Designing a minibinder against a DUF488 domain-containing protein from Bacteroides

The target is a DUF488 domain-containing protein from Bacteroides, and the sequence used may be one domain of it: MEIYTSYFGKLKRLQESNILPVSITVIPPRWFGGRTYVELAPRRGMLGLSSDEYRKEFSKILRMNSPMKVYKDLEIMVRNDKKVAIALLCYESPEKFCHRHLVAEWFMEKLGIEVREFDYVPKIEAPVPEQLNLF
The binder is a minibinder of 67 residues, and the design it starts from is: DLERAFELFRGMTDRQLIRFNRVFFGEDFNAADFKDFFAGMDEEDKEDMIEQMMDYDPEEFLEILEQ

Predicted structure:
Amino acid sequence: MEIYTSYFGKLKRLQESNILPVSITVIPPRWFGGRTYVELAPRRGMLGLSSDEYRKEFSKILRMNSPMKVYKDLEIMVRNDKKVAIALLCYESPEKFCHRHLVAEWFMEKLGIEVREFDYVPKIEAPVPEQLNLF
Amino acid sequence: DLERAFELFRGMTDRQLIRFNRVFFGEDFNAADFKDFFAGMDEEDKEDMIEQMMDYDPEEFLEILEQ
């Protein structure tokens, strides 16, 4: 089963790709209408934390969860809804950090599962301001 | 009309923004969070999201545009 991270702005493309969109936010948009997996959502008391404090608090949430149990929960959802993959959604655009990327790190660390941002190529590799890199 | 939708997002009044958030996101979703969410989207994702919101509640979408 493929697992992606994404955001609510890609909902149409996820649906077109037959990928199950699942919110891991406390309150998804009203037009979303899809499933929520609150076990991976931040707590309301985490609003306003610094980046370091946020990562520390969200790590506590992840430690309260079994990675294999979470994976099987998601697998059951995908099977029940007859989808080909799943995407874990937050509000932040692909270029911004959010807790969905901590979940991705967690799956890699604990289960060796690579979780990538859906339909996104990072812009950090090769700025070529004046000419193509033909090599 | 997609062009009128883009003009709305460029220049929403406070009243339009409050009504827009209530209908499409929820009363807990404030104006600053919306601006950050929208500013971070690429143009193609914005177009897709606008279409989904128009499909969700076309009458409210048009009424907000006409304010």

The site on the target combines an exposed aromatic patch with a basic edge. Tyr7 lies in a strand, and the loop after it carries Phe8, Gly9 and Lys10. A helix follows with Leu11, Lys12, Arg13 and Gln15. Other loops supply Ile27, Pro28, Pro29, Arg30 and Trp31, then Tyr91, Glu92, Ser93 and Lys96. In the starting design, the binder's Phe24, Phe25, Phe29, Phe37, Met49, Met53 and Tyr56 cover the aromatic patch, while its Asp42, Glu44, Asp45, Asp48 and Glu51 face the target's lysines and arginine.

Every structure and every binding outcome described here is computed; none has been measured at the bench. Each variant is compared with the parent, meaning the best design so far, and its replacements are kept only if it is predicted to do better.

The first variant has tryptophan in place of Gly26, a loop residue of the binder that comes close to the target's Arg30 without making a real contact. The binder bearing this replacement is predicted to engage the target about as tightly as the parent does, so the parent stays as it was. Trp26 now packs against the target's Ile27, but the binder's Asp28 gives up its own packing there. The likely reason for the even result is that one contact on Ile27 is exchanged for another.

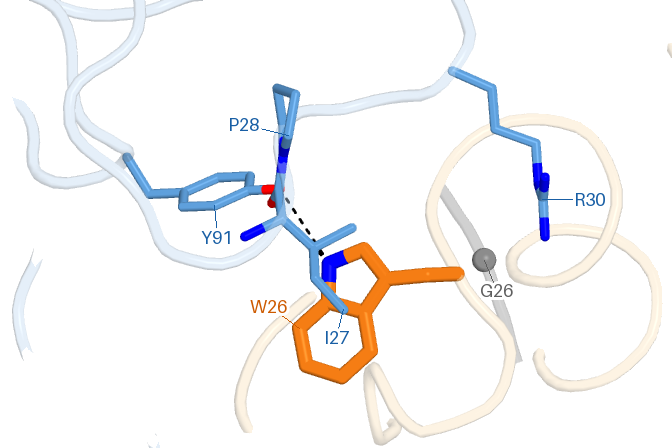
Close-up of tryptophan in place of the binder's Gly26, with the old side chain in gray, the new one in orange and the target's Ile27, Pro28, Arg30 and Tyr91 in blue. Dashes in these pictures mark polar contacts in a single prediction; only those that persist from model to model count as bonds in the text.

Next comes glutamine in place of Phe24, in the binder's second helix. Phe24 packs on the target's Trp31 and shares a backbone-to-backbone hydrogen bond with Arg30. Adding glutamine here is predicted to make binding weaker, and Phe24 is retained. Gln24 makes only passing contact with Arg30 and Trp31, and the neighboring Phe25 loses its packing on Trp31 as well. A polar side chain probably makes a poor substitute for an aromatic ring beside a tryptophan.

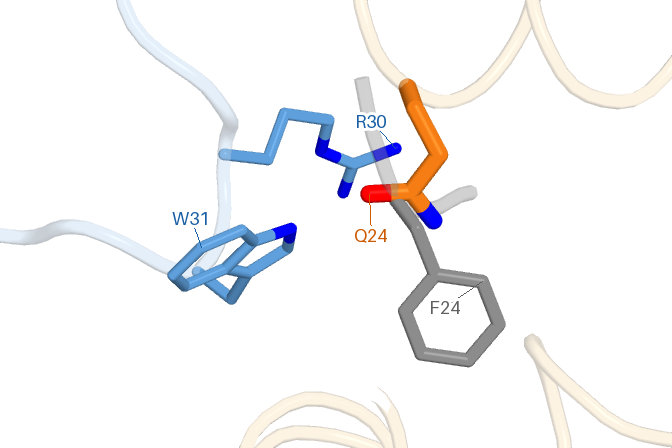
Close-up of glutamine in place of the binder's Phe24, near the target's Arg30 and Trp31.

The third variant carries methionine in place of Phe38, a residue in the binder's third helix that has no steady contact with the target. The Met38 variant is predicted to bind the target better, and it becomes the parent. Met38 does not touch the target either. Elsewhere, Phe24 gains a backbone hydrogen bond to the target's Trp31 and Phe37 packs on Phe8, while Asp42 loses its salt bridge with Lys10. Any benefit must be indirect, and the contacts do not show how it arises.

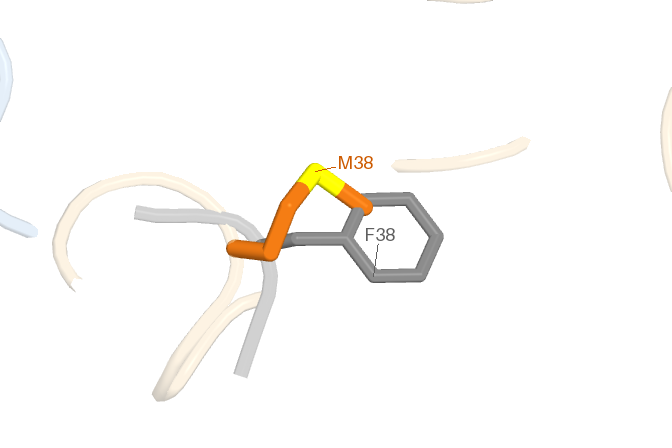
Close-up of methionine in place of the binder's Phe38, where no target residue is close enough to be drawn.

Two replacements now come together: leucine in place of Asp28 and histidine in place of Glu51. In the parent, the binder's Asp28 forms a salt bridge with the target's Arg44, and its Glu51 forms one with Lys12. When both are introduced, the complex with the target is predicted to be weaker, and neither is kept. Leu28 packs on the target's Ile27 and Tyr91, but His51 hardly meets Lys12. The loss of two acidic groups that paired with basic residues may explain the drop, though the pair cannot be separated.

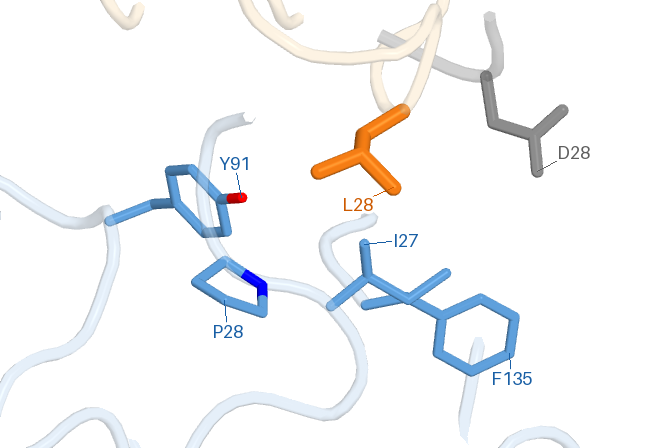
Close-up of leucine in place of the binder's Asp28, with the old binder laid onto the new pose and the target's Ile27, Pro28, Tyr91 and Phe135 drawn.

Another pair puts tyrosine in place of Phe24 and glutamine in place of Phe25. Phe24 sits on the target's Trp31, and Phe25 packs on Pro29, Trp31 and Tyr91. The binder bearing both replacements is predicted to engage the target less tightly than the parent does, so both phenylalanines stay. Tyr24 still packs on Trp31, whereas Gln25 keeps Pro29, gains a hydrogen bond to Tyr91 and loses Trp31. That lost nonpolar contact is a plausible cause, but the two changes were not tested apart.

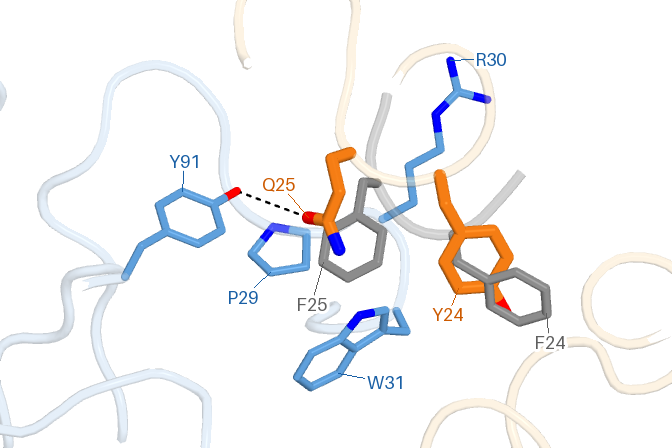
Close-up of tyrosine in place of Phe24 and glutamine in place of Phe25 on the binder, near the target's Pro29, Arg30, Trp31 and Tyr91.

Lysine in place of Phe37 alters the binder's third helix, where the phenylalanine packs on four aromatic residues of the target: Tyr7, Phe8, Trp31 and Tyr91. Adding lysine is predicted to make binding weaker, and the parent is unchanged. Lys37 keeps its contact with Tyr91 and forms a salt bridge with the target's Glu92, but its packing on the other three is gone. One new charge pair probably does not repay the loss of so much aromatic contact.

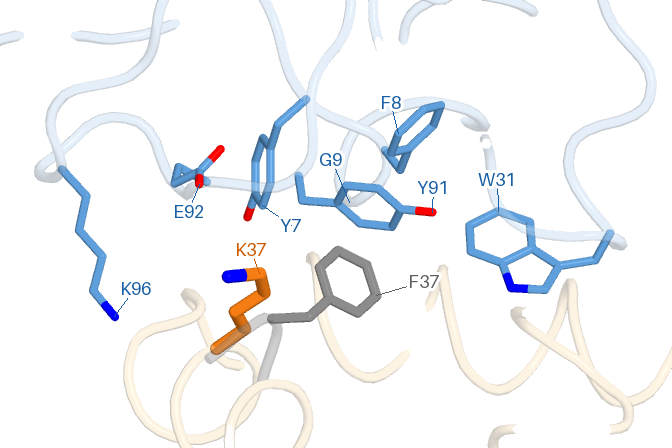
Close-up of lysine in place of the binder's Phe37, with the target's Tyr7, Phe8, Gly9, Trp31, Tyr91, Glu92 and Lys96 drawn.

The next variant has tyrosine in place of Phe29 and glutamate in place of Met49. Phe29, in a loop, packs on the target's Tyr91; Met49, in the fourth helix, packs on Trp31. This variant is predicted to bind the target much worse, and it is set aside. Tyr29 still packs on Tyr91, and Glu49 stays against Trp31 and adds a hydrogen bond to it. A charged group in a largely nonpolar contact is the likelier problem, but the pairing leaves that unproven.

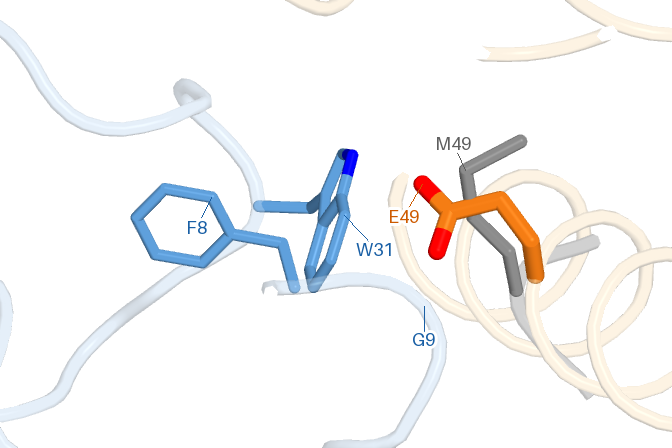
Close-up of glutamate in place of the binder's Met49, near the target's Phe8, Gly9 and Trp31.

Threonine in place of Asn30 and arginine in place of Gln52 are introduced together. Asn30 has no steady contact with the target, while Gln52, in the fourth helix, packs on Leu11, Lys12 and Trp31 and hydrogen-bonds to Gln15. With both in place, the complex with the target is predicted to be tighter, and the pair joins Met38 in the new parent. Arg52 keeps Leu11, Trp31 and Gln15, and Thr30 touches nothing on the target. The binder's Asp36 now hydrogen-bonds to Ser93 and packs on Lys96. Those polar contacts may help, but which replacement brings them is unclear.

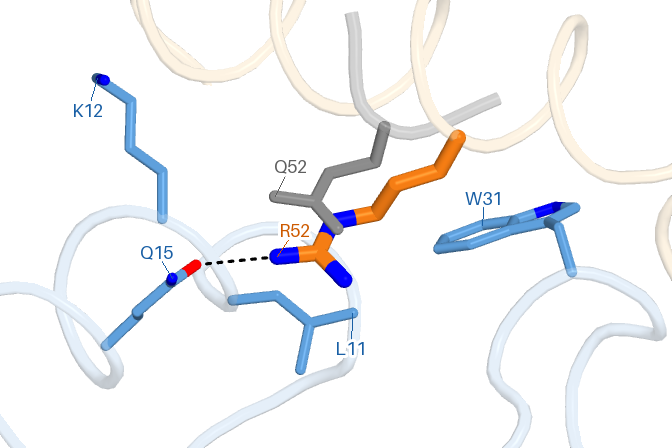
Close-up of arginine in place of the binder's Gln52, with the target's Leu11, Lys12, Gln15 and Trp31 drawn.

Histidine in place of Met41 is combined with valine in place of Met49. In the parent, the binder's Met41 packs on the target's Gly9 and its Met49 on Trp31. The binder bearing both is predicted to engage the target far less tightly than the parent does, so both methionines remain. His41 touches Tyr7 as well as Gly9, and Val49 still reaches Trp31, but Asp36 loses its hydrogen bonds to Ser93. Valine is smaller than methionine and may cover Trp31 less well; the effect of the histidine cannot be told apart.

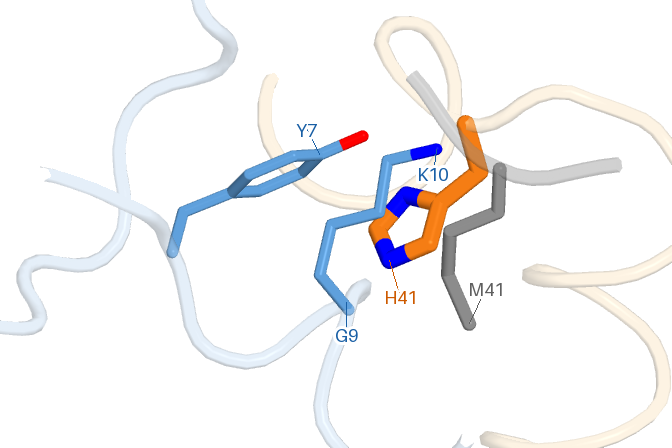
Close-up of histidine in place of the binder's Met41, near the target's Tyr7, Gly9 and Lys10.

Position 37 changes again, this time to asparagine in place of Phe37. In the current parent, Phe37 packs on the target's Tyr7, Phe8, Gly9 and Trp31, and its backbone hydrogen-bonds to Tyr7. Adding asparagine is predicted to make binding much weaker, and Phe37 stays. The Asn37 side chain forms a hydrogen bond to the backbone of Tyr91, but all of the packing disappears. As with lysine, a polar contact seems unable to stand in for the ring.

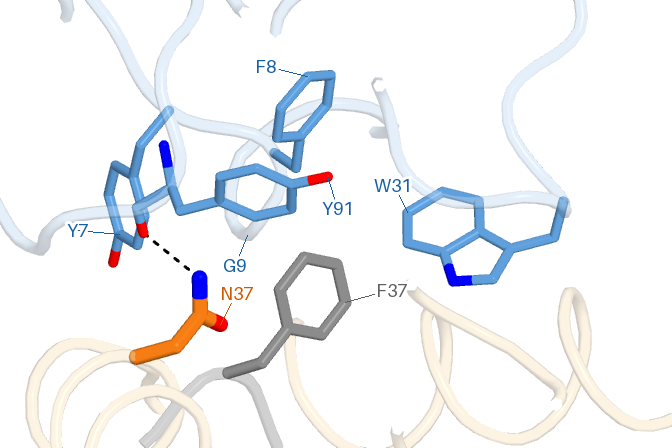
Close-up of asparagine in place of the binder's Phe37, with the target's Tyr7, Phe8, Gly9, Trp31 and Tyr91 drawn.

Glutamine in place of Asp33 affects a residue in the third helix that has no steady contact with the target. The Gln33 variant is predicted to bind the target about as well as the parent, which is left unchanged. Gln33 also stays clear of the target, and no other contact shifts. Away from the interface, exchanging an acidic side chain for a neutral one appears to matter little in this parent.

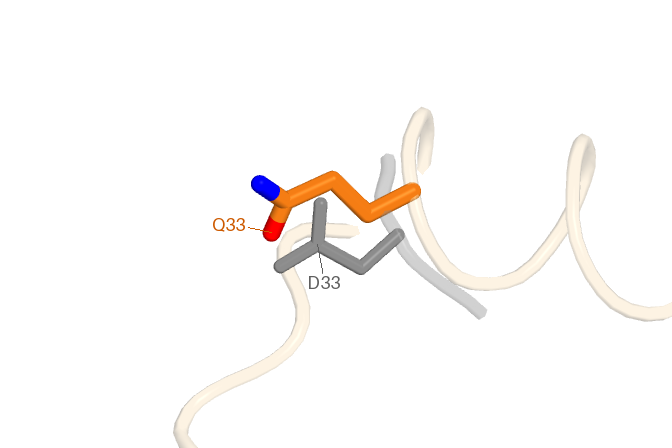
Close-up of glutamine in place of the binder's Asp33, where no target residue is close enough to be drawn.

A further pair brings tryptophan in place of Phe37 and threonine in place of Asp42. Phe37 makes the contacts just described, and Asp42, in the loop before the fourth helix, forms a salt bridge with the target's Arg13. When both are introduced, the complex with the target is predicted to be much weaker, and the parent stands. Trp37 packs only on Tyr91 and hydrogen-bonds to its backbone, while Thr42 does little more than graze Tyr7. Tryptophan may be too large for the phenylalanine's place, and the lost salt bridge may also contribute.

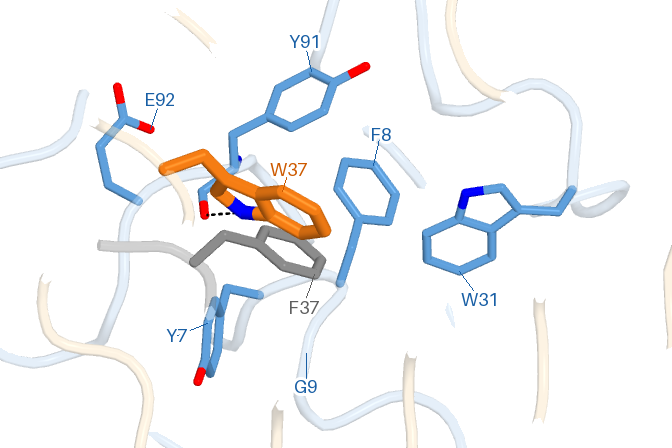
Close-up of tryptophan in place of the binder's Phe37, near the target's Tyr7, Phe8, Gly9, Trp31, Tyr91 and Glu92.

Tyrosine in place of Met49 tests that position alone, where the methionine packs on the target's Trp31. The binder bearing Tyr49 is predicted to engage the target less tightly than the parent does, and Met49 is kept. Tyr49 packs on Trp31 too, and no other contact changes, so the contacts do not explain the result. The bulkier, more rigid ring may simply fit less well than methionine.

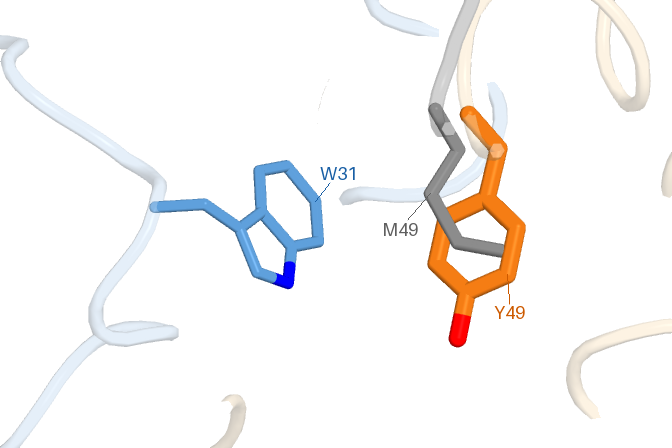
Close-up of tyrosine in place of the binder's Met49, with the target's Trp31 drawn.

The next variant has lysine in place of Phe24 and alanine in place of Phe37. The first phenylalanine packs on the target's Trp31, the second on Tyr7, Phe8, Gly9 and Trp31. Adding both replacements is predicted to make binding much weaker, and neither is carried forward. The model does not settle on a trustworthy placement for this binder, so its new contacts cannot be read. Removing two aromatic rings at once probably strips away much of the nonpolar contact, though the share of each is unknown.

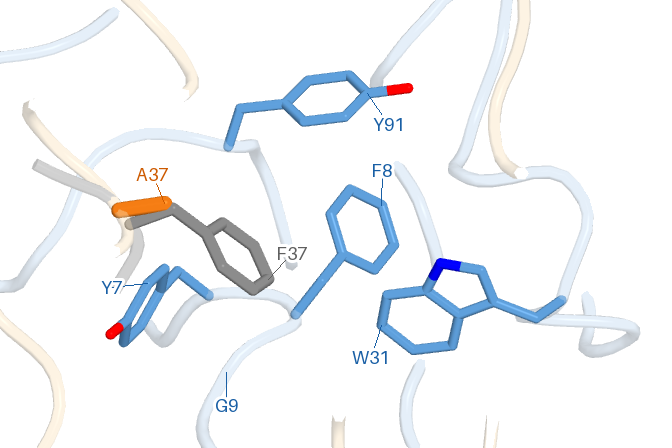
Close-up of alanine in place of the binder's Phe37, with the variant laid onto the earlier design's pose and the target's Tyr7, Phe8, Gly9, Trp31 and Tyr91 drawn.

Asparagine in place of Arg52 returns to the fourth helix, where the arginine packs on the target's Leu11 and Trp31 and hydrogen-bonds to Gln15. The Asn52 variant is predicted to bind the target about as well as the parent, so Arg52 remains. Asn52 keeps only the Trp31 contact. Asp36 loses Ser93 and Lys96, while Phe37 gains packing on Tyr91, Met41 packs on Tyr7 and Asp45 hydrogen-bonds to Tyr7. These gains and losses may roughly cancel.

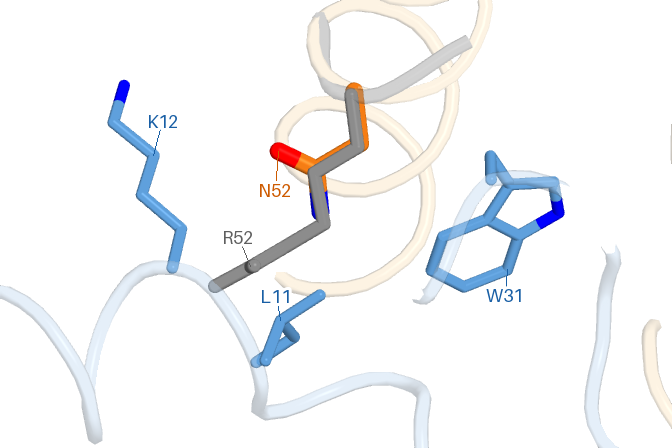
Close-up of asparagine in place of the binder's Arg52, with the old binder laid onto the new pose and the target's Leu11, Lys12 and Trp31 drawn.

Position 26 comes up again, now with methionine in place of Gly26, which has no steady contact with the target in this parent. With Met26 introduced, the complex with the target is predicted to be tighter, and this variant becomes the parent. Met26 packs on the target's Tyr91, and the other contacts hold. A nonpolar side chain where glycine had none probably adds useful contact with that aromatic residue.

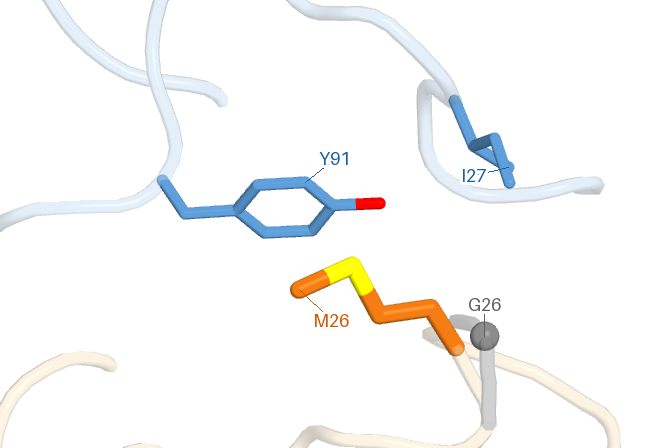
Close-up of methionine in place of the binder's Gly26, near the target's Ile27 and Tyr91.

Proline in place of Glu27 is then paired with glutamine in place of Asp33. Neither original residue has a steady contact with the target. The binder bearing both is predicted to engage the target far less tightly than the parent does, and both are dropped. Pro27 only brushes the target's Arg30, and Gln33 touches nothing. Met26 now packs on Ile27, and Asp36 loses its contacts with Ser93 and Lys96. Proline restricts the backbone, which could disturb the loop, but this pair cannot show whether it does.

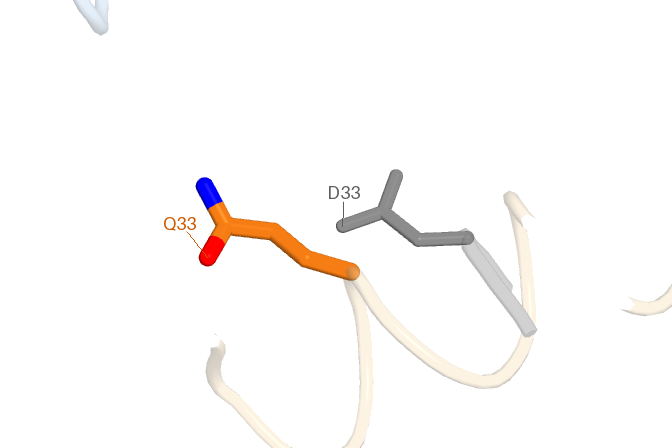
Close-up of glutamine in place of the binder's Asp33, in the variant that also has proline in place of Glu27; no target residue is close enough to be drawn.

Glutamine in place of Asp33 is also tried alone in this Met26 parent, where Asp33 again has no steady contact with the target. Adding it is predicted to make binding much weaker, and Asp33 stays. Gln33 remains off the target, Asp28 gains a salt bridge with Arg44, and Asp36 again loses Ser93 and Lys96. The same replacement made little difference before Met26 was present, so its effect seems to depend on the surrounding design. The loss at Asp36 is not a full explanation, because the Asn52 variant shared it without a clear penalty.

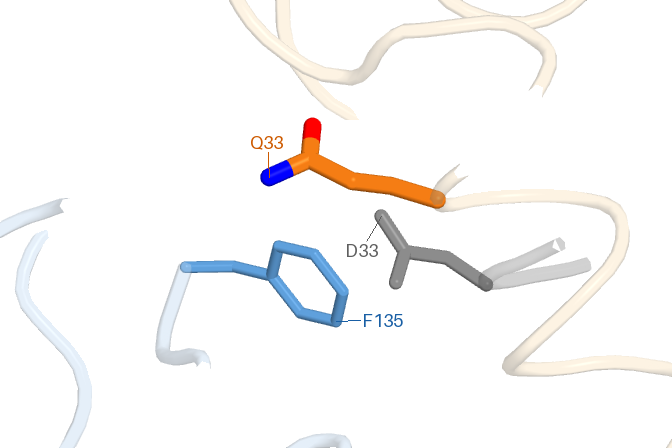
Close-up of glutamine in place of the binder's Asp33 in the parent with Met26, with the target's Phe135 drawn.

Another variant carries leucine in place of Glu44 and leucine in place of Arg52. Both lie in the binder's fourth helix: Glu44 packs on the target's Lys12 and Arg13 and forms a salt bridge with Arg13, while Arg52 packs on Leu11 and Trp31 and hydrogen-bonds to Gln15. This variant is predicted to bind the target worse, and the parent is kept. Leu44 still packs on Arg13 and Leu52 on Leu11, Lys12 and Trp31, but the salt bridge and the Gln15 hydrogen bond are gone. Losing polar partners at a basic edge is a reasonable explanation, with the two leucines' shares unresolved.

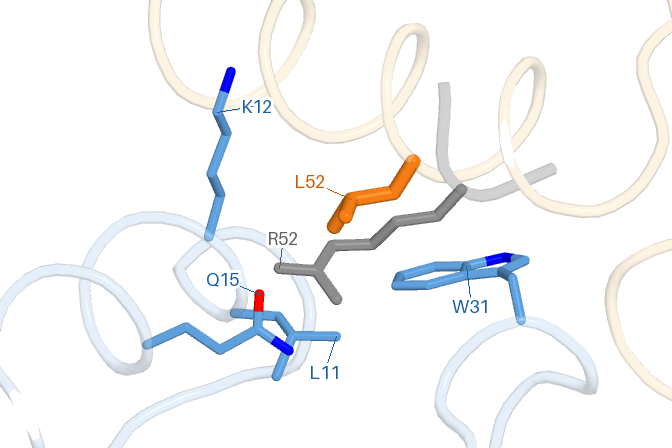
Close-up of leucine in place of the binder's Arg52, with the target's Leu11, Lys12, Gln15 and Trp31 drawn.

The best design overall is therefore the parent with Met26, Thr30, Met38 and Arg52, which is predicted to bind far better than the starting design. Its sequence is: DLERAFELFRGMTDRQLIRFNRVFFMEDFTAADFKDFMAGMDEEDKEDMIERMMDYDPEEFLEILEQ

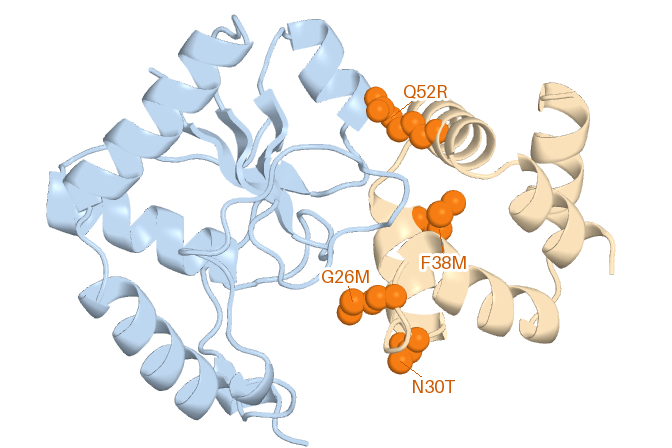
The whole final complex, with the target in pale blue, the binder in pale orange and the side chains that differ from the starting design as orange spheres.

Taken together, the predictions favor a binder that covers the target's Tyr7, Phe8, Trp31 and Tyr91 with nonpolar side chains and meets its basic edge with acidic ones. Position 37 is the clearest case. Phenylalanine is preferred there: lysine and asparagine are each predicted to weaken binding on their own, and tryptophan and alanine did poorly in pairs. Position 24 also wants an aromatic ring on Trp31, since glutamine alone is unfavorable; tyrosine keeps the contact but was never tested by itself. Position 49 favors methionine. Even tyrosine is predicted to be worse, and glutamate and valine appeared only in losing pairs.

At position 26, methionine is predicted to help by reaching Tyr91, while tryptophan gave no clear gain in the earlier starting design. Position 52 is more forgiving, with arginine and asparagine predicted to be about equal. Phe25 and Phe29 also cover the aromatic patch, but their replacements came only in pairs, so their separate importance is open.

Along the basic edge, the predictions favor keeping Asp42, Glu44, Asp45 and Asp48 opposite Lys10, Lys12 and Arg13. Replacing Asp42 or Glu44 coincided with weaker predicted binding, though always alongside another change; Asp45 and Asp48 were never varied. What to avoid is putting polar or charged side chains in place of the aromatic rings at 24 and 37, even where they find a new hydrogen bond or salt bridge. Residues off the interface deserve care too: Met38 is predicted to help without touching the target, and Asp33 becomes important once Met26 is present.